Antibody Fv variants against a DUF4279 domain-containing protein

This site on a DUF4279 domain-containing protein from Mycobacteriales mixes nonpolar, acidic and basic side chains across several strands and loops. A binder has to cover the greasy surface without burying charges unpartnered.

Target sequence: MTAKADLEGWATTIRAMVVVTGSFDPAVFTRAASLVPTRTWRAGDPRSPRLPFGCDGWKIDLGERRAAHLEAEADRLFAALSPSGDAFRAAVGSMGLSAQAAFAVFVDGRQRPSVGLRSDQIARLAELGMGLDVDVV

Starting Fv: VH: EVQLVESGGNLVQPGGSLRLSCEVSGFNIMWYAMSWVRQAPGQGLEWLSIIDDDADANYAESVKDRFTISRPDSKNTLYLQMNSLRAEDTGTYFCARFVEMMGQVKSVWGQGTTVTVSS VL: DIQMTQSPSSLSASVGDRVTITCQASQDINKYLNWYQQKPGKAPKLLIYGASYLMTGVSSKFSGSGSGTHFTLTISSLQPEDIATYYCQQLQDNRISFGGGTKVEIK

Modelled complex:
Amino acid sequence: MTAKADLEGWATTIRAMVVVTGSFDPAVFTRAASLVPTRTWRAGDPRSPRLPFGCDGWKIDLGERRAAHLEAEADRLFAALSPSGDAFRAAVGSMGLSAQAAFAVFVDGRQRPSVGLRSDQIARLAELGMGLDVDVV
Amino acid sequence: EVQLVESGGNLVQPGGSLRLSCEVSGFNIMWYAMSWVRQAPGQGLEWLSIIDDDADANYAESVKDRFTISRPDSKNTLYLQMNSLRAEDTGTYFCARFVEMMGQVKSVWGQGTTVTVSS
Amino acid sequence: DIQMTQSPSSLSASVGDRVTITCQASQDINKYLNWYQQKPGKAPKLLIYGASYLMTGVSSKFSGSGSGTHFTLTISSLQPEDIATYYCQQLQDNRISFGGGTKVEIK
Repeated sequence: MTAKADLEGWATTIRAMVVVTGSFDPAVFTRAASLVPTRTWRAGDPRSPRLPFGCDGWKIDLGERRAAHLEAEADRLFAALSPSGDAFRAAVGSMGLSAQAAFAVFVDGRQRPSVGLRSDQIARLAELGMGLDVDVV
Repeated sequence: EVQLVESGGNLVQPGGSLRLSCEVSGFNIMWYAMSWVRQAPGQGLEWLSIIDDDADANYAESVKDRFTISRPDSKNTLYLQMNSLRAEDTGTYFCARFVEMMGQVKSVWGQGTTVTVSS
Repeated sequence: DIQMTQSPSSLSASVGDRVTITCQASQDINKYLNWYQQKPGKAPKLLIYGASYLMTGVSSKFSGSGSGTHFTLTISSLQPEDIATYYCQQLQDNRISFGGGTKVEIK
């Protein structure tokens, strides 16, 4: 583990996640996609008819790293999916779900981020049936 | 642009219930911790509840068992269900996004919605 | 829970004065302390995070320092637009606490 002094001397950090949402049983999705999620949830059923219905969810949280280049973090995300990419895409499509490659970039003003992606990475998102969500905070 | 818009504040009698909503835009609510904070008239800020990106919730002791925080869908909406309301619950209720990365915390706030509990 | 004690609860100073506000935590919170400005009728605005880092767009007349249990917010030259209540805040273990606030006025 990196010493805490290094963390307080601060570089930009990027957190990466795969997030799948919709109306579904996350256990069924896990089997169909052949990928182990870090977290799943079920839509909360409201106690009142006035409350909206929620969504179900499934995610792989790859965690945060000291990183300033989205390009490298996208490759990390693709590597996490690569053993079962075809199964993942098929499950998202057949179950009618929304899938996102999500990144949060926590900017330290001393280290400016690069948020560009290569053309092959953009193509890979499309092949996986994924949208892209980038927040710069 | 990041926006948080609270709604649902109203006048209610003691013992009543009310549900507040926070509609967010410019970010995905499921990525971050979301919190409710209130401010009684002329008073300071009081933290009420937080729900993190794993949907784990925590509550201030003063509202535990009466209030429930939730984010039940992908529409970027946060809720606070308030039951058994008391006069002391009167105030302005703010929704806030908290981003924690390696110990550092940034926040963004809505403008608030007003709840009045009076007999 | 971690208690945050601010002082003073209010102060009055002249335009151009240097103003210092303090915040004490009941336990060591490292440097993980935020400072907020709240103008009447408005939401709180984050000025400083991590004890000393300015949020984007915040004037450099604001500065923060401290670690452990004792923290300060300094306004280098008070102006009429700085009339507000200032709060310190911590977040640890998914629990948040605020200081009681410091109301800053101009004489």

Every structure and binding outcome here is computed rather than measured. Numbering runs sequentially along each chain. Binder residues are marked VH or VL, and the template is the best design so far.

In the starting model, VH Trp31 and VH Tyr32 lie against the target's strands, VH Asp53 and VH Asp54 pair with basic residues, and CDR-H3 gathers around target Phe106.

Trial 1 puts aspartate in place of VH Asn28, and engagement will likely be severely impaired. The CDR-H1 asparagine only grazes target Asp135, and the variant cannot be placed reliably. Repulsion between the two acids is a plausible cause. The template stays.

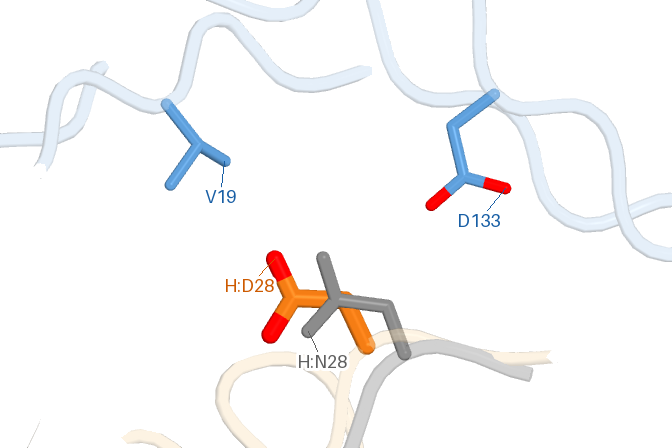
Aspartate (orange) in place of VH Asn28 (gray), overlaid on the template's pose, with target Val19 and Asp133 (blue). Here and below, any dashes link polar atoms that lie close in one sampled model; the text follows the consensus of the predictions, so the two can differ.

Trial 2, with tyrosine in place of VH Arg97 and histidine in place of VL Asn30, greatly weakens predicted affinity. The CDR-H3 arginine brushes target Val137, while the CDR-L1 asparagine makes no lasting contact. The variant has no dependable pose, and such slight contacts do not explain the loss. Neither edit is kept.

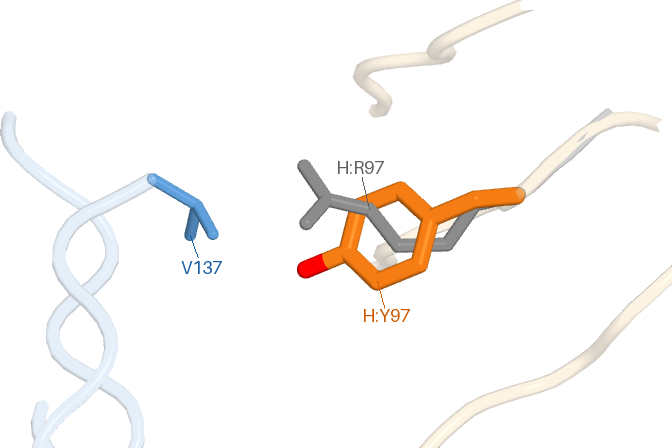
Tyrosine in place of VH Arg97, overlaid on the template's pose, with target Val137.

Following trial 3, histidine in place of VH Met102 and arginine in place of VL Tyr53, the modelled complex shows improved binding. The CDR-H3 histidine gives up methionine's contacts with target Arg65 and Arg66, but supplements the backbone hydrogen bond to target Glu64 with one from its side chain. In CDR-L2, where tyrosine scarcely reaches target Glu8, arginine rests on target Trp10 and forms a salt bridge with Asp108. VH Trp31 also gains a hydrogen bond to target Asp133. Better pairing with acids may explain the gain, though neither edit is isolated. Both enter the template.

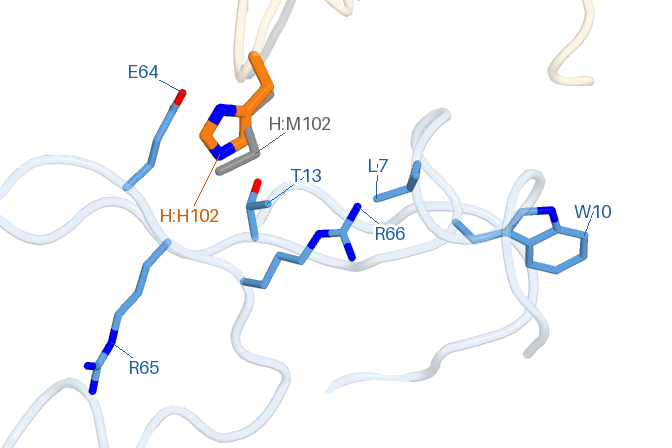
Histidine in place of VH Met102, with target Thr13, Glu64, Arg65 and Arg66.

For trial 4, valine in place of VH Gly26 and proline in place of VH His102, predicted affinity drops sharply. The CDR-H1 glycine skims target Asp135, and the histidine bonds to target Glu64; the variant has no reliable placement. Proline lacks a backbone hydrogen to donate, and either edit could distort its loop. Both are dropped.

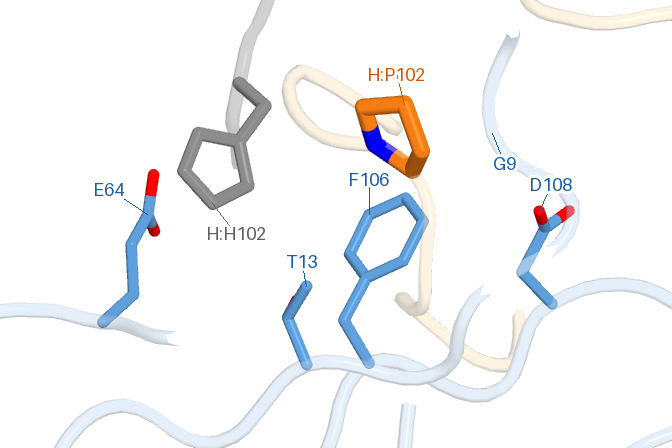
Proline in place of VH His102, overlaid on the template's pose, with target Thr13, Glu64 and Phe106.

Given asparagine in place of VH Ala55 and leucine in place of VH Gln104 in trial 5, the model expects improved binding. The CDR-H2 edit trades contact with target Phe53 for glancing contact with Trp41 and Leu51, and VH Asp54 loses its backbone bond to target Arg39. In CDR-H3, leucine keeps glutamine's contact with target Phe106 and adds Trp10. That nonpolar packing may help, but the credit cannot be divided. Both edits carry forward.

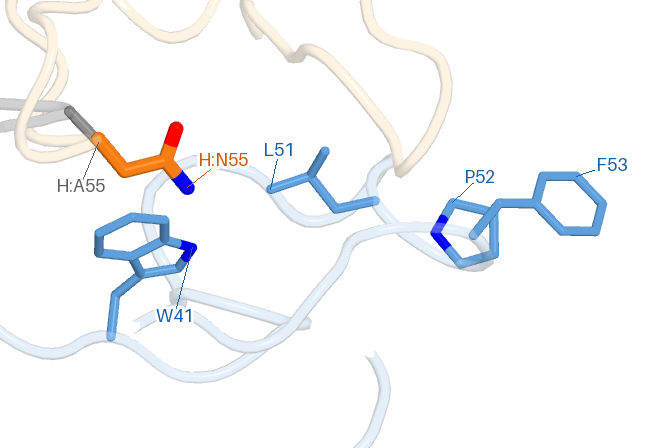
Asparagine in place of VH Ala55, with target Trp41, Leu51, Pro52 and Phe53.

If the template takes glycine in place of VH His102, as in trial 6, engagement is predicted to be roughly preserved. Histidine's contacts with target Leu7 and Glu64 shrink to the backbone hydrogen bond with Glu64, suggesting that the ring contributes little here. The template retains histidine.

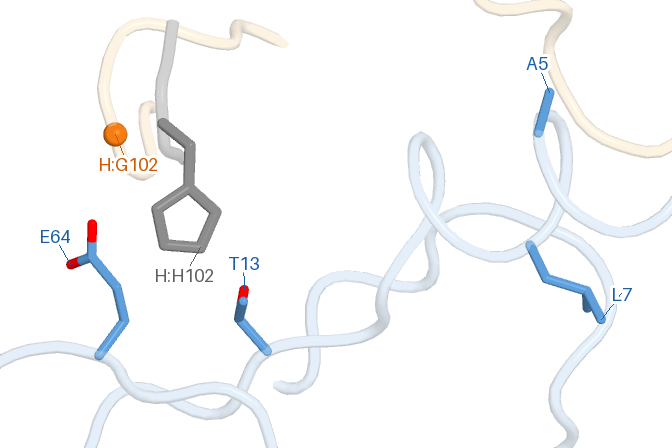
Glycine in place of VH His102, with target Leu7, Thr13 and Glu64.

Trial 7, tyrosine in place of VH Trp31, improves predicted affinity. Both rings cover target Met17, Val19 and Ala102 and hydrogen-bond to Asp133. Tyrosine leaves target Gln100 and adds a backbone bond to Arg15, while VH Asp54 regains its bond to target Arg39. The smaller ring may let the loops seat better. This variant becomes the template.

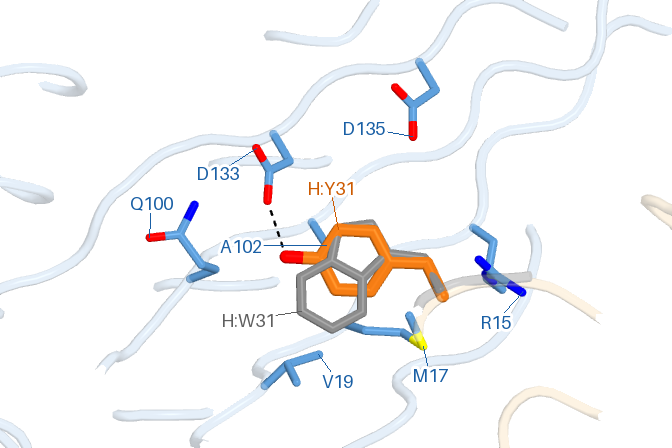
Tyrosine in place of VH Trp31, with target Arg15, Met17, Val19, Ala102 and Asp133.

For trial 8, histidine in place of VH Tyr32 and leucine in place of VL Arg53, predicted affinity goes down. Histidine keeps the hydrogen bond to target Asp135 but no longer reaches Arg15 or Ala104. Leucine still meets target Trp10, without arginine's salt bridge to Asp108 or its bond to the Gly9 backbone. The pose shifts, and either edit could be responsible. Neither is kept.

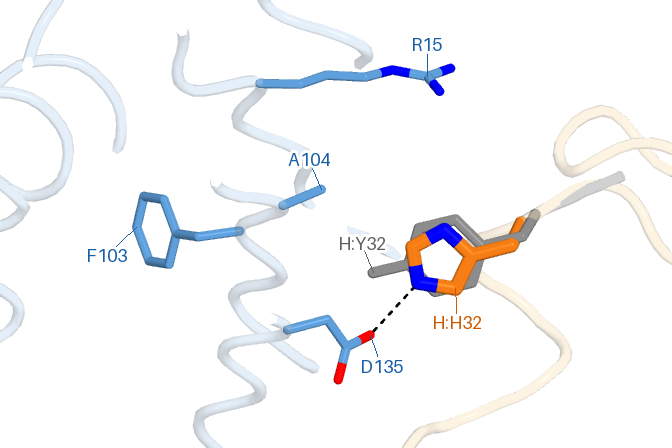
Histidine in place of VH Tyr32, with target Arg15, Ala104 and Asp135.

Following trial 9, lysine in place of VH Leu104, modelled binding is essentially unchanged. Lysine holds the contact with target Phe106 and adds a salt bridge to Asp108. VL Arg53 already pairs with that acid and now loses its packing there, so a second cation may add little. Leucine stays.

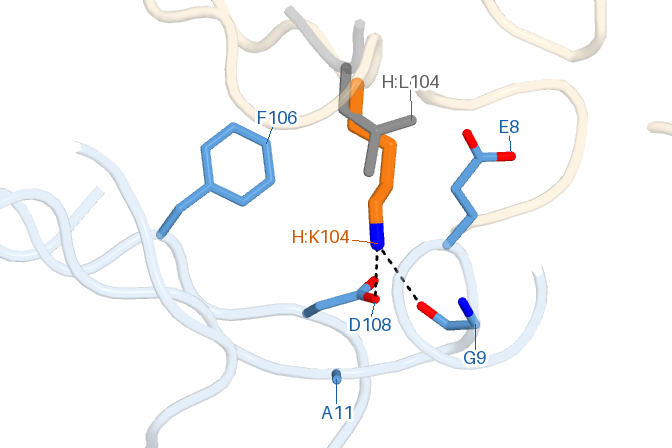
Lysine in place of VH Leu104, with target Phe106 and Asp108.

Given phenylalanine in place of VH Tyr31 and lysine in place of VH Asp54 in trial 10, the model expects diminished binding. Phenylalanine covers the same patch without the hydrogen bonds to target Asp133 and Arg15. Lysine stays against target Arg39, but both CDR-H2 salt bridges to target Lys59 disappear. The missing hydroxyl and the reversed charge are each plausible costs. The template stands.

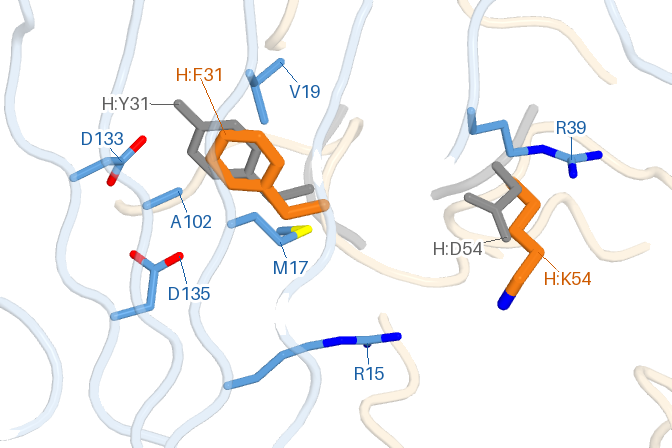
Phenylalanine in place of VH Tyr31 and lysine in place of VH Asp54, with target Arg15, Met17, Arg39 and Asp133.

If the template takes valine in place of VH Tyr31 and lysine in place of VL Arg53, as in trial 11, engagement is expected to suffer. Of tyrosine's partners, valine reaches only target Met17. Lysine preserves the salt bridge to target Asp108 but loses Trp10 and Gly9. VH Asn28 picks up a bond to target Asp133, apparently too little to offset the shorter side chains. Neither edit carries forward.

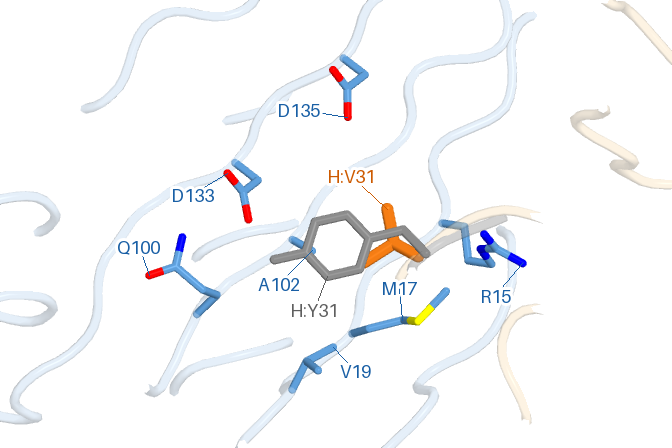
Valine in place of VH Tyr31, with target Met17, Val19, Ala102 and Asp133.

Trial 12, leucine in place of VH Lys106, greatly weakens predicted affinity. This CDR-H3 lysine lies along target Phe106 and Val137 and bonds to the backbone of Val107 and Val137. Leucine's side chain cannot donate those bonds, which may be why the variant finds no convincing pose. Lysine stays.

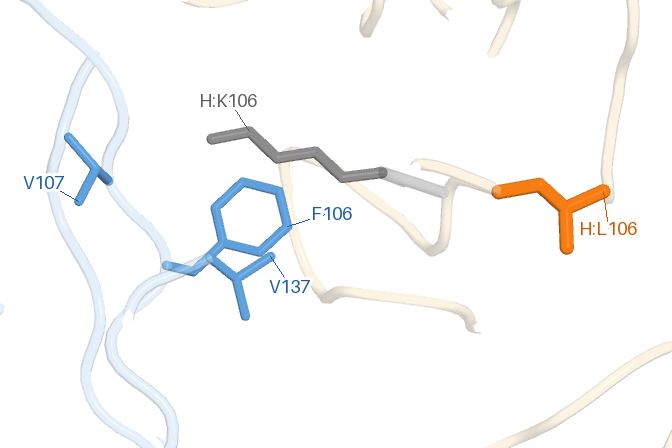
Leucine in place of VH Lys106, overlaid on the template's pose, with target Phe106, Val107 and Val137.

Following trial 13, tryptophan in place of VH Phe27 and phenylalanine in place of VH Tyr31, modelled binding is badly impaired. Tryptophan presses against target Asp135, which the old ring only brushes. VH Phe31 keeps the backbone bond to target Arg15 but leaves Val19 and Asp133 for Phe103 and Ala104. Extra bulk in CDR-H1 may compound the loss of the hydroxyl. Both edits are dropped.

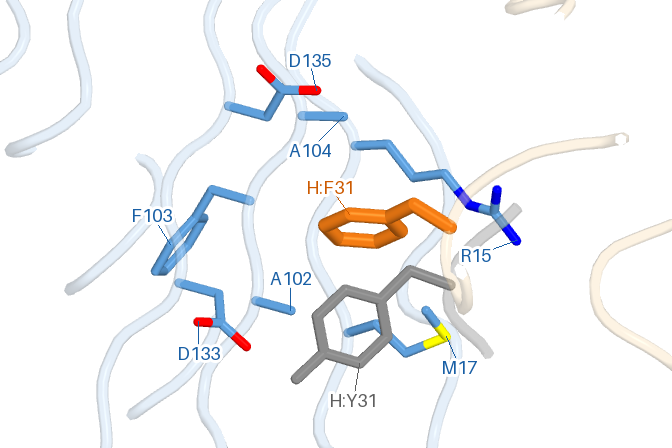
Phenylalanine in place of VH Tyr31, with target Arg15, Met17, Phe103, Ala104 and Asp133.

For trial 14, arginine in place of VH Leu104, predicted affinity stays about the same. Arginine keeps target Phe106 and adds contact with Trp10, hydrogen bonds to Thr13 and the Ala11 backbone, and a salt bridge to Asp108. VL Arg53 loses its bond to target Gly9. As with lysine, the polar gains may merely repay the cost of shedding water and disturbing a neighbor. Leucine stays.

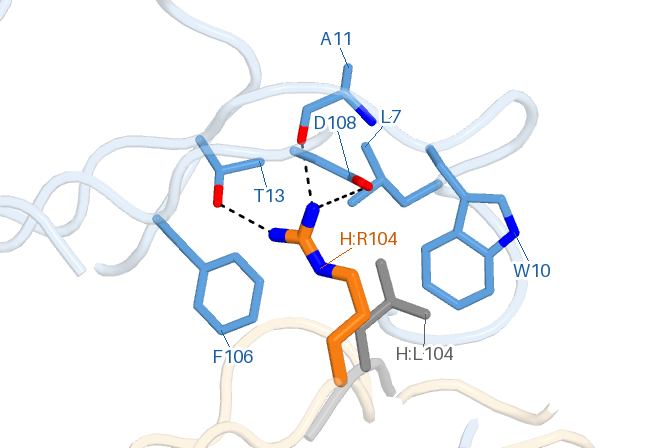
Arginine in place of VH Leu104, with target Trp10, Ala11, Thr13, Phe106 and Asp108.

The best design is the trial 7 variant, carrying VH Tyr31, Asn55, His102 and Leu104 with VL Arg53. Its interface is confidently modelled, and its predicted binding is far better than that of the starting Fv.

Final Fv: VH: EVQLVESGGNLVQPGGSLRLSCEVSGFNIMYYAMSWVRQAPGQGLEWLSIIDDDNDANYAESVKDRFTISRPDSKNTLYLQMNSLRAEDTGTYFCARFVEMHGLVKSVWGQGTTVTVSS VL: DIQMTQSPSSLSASVGDRVTITCQASQDINKYLNWYQQKPGKAPKLLIYGASRLMTGVSSKFSGSGSGTHFTLTISSLQPEDIATYYCQQLQDNRISFGGGTKVEIK

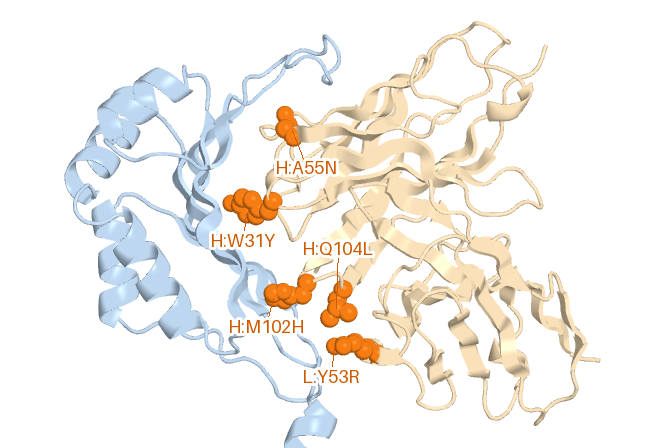
The final complex, with the target pale blue, the binder pale orange and side chains that differ from the start as orange spheres.

The predictions favor tyrosine at VH 31, where a ring covers target Met17, Val19 and Ala102 and a hydroxyl reaches Asp133, and lysine at VH 106 to bond with the target's backbone. Single edits support both. Paired edits suggest keeping tyrosine at VH 32 against target Asp135, an acid at VH 54 facing target Lys59, and arginine at VL 53 spanning target Trp10 and Asp108. VH Asp53, Val99 and Met101 also carry contacts but are untested.

There is more latitude at VH 102, where histidine and glycine both keep the backbone bond to target Glu64, and at VH 104, where leucine, lysine and arginine all cover target Phe106. The predictions disfavor aspartate at VH 28 and leucine at VH 106. On paired evidence alone, they also argue against proline at VH 102, extra bulk at VH 26 or 27, and tyrosine at VH 97 together with histidine at VL 30.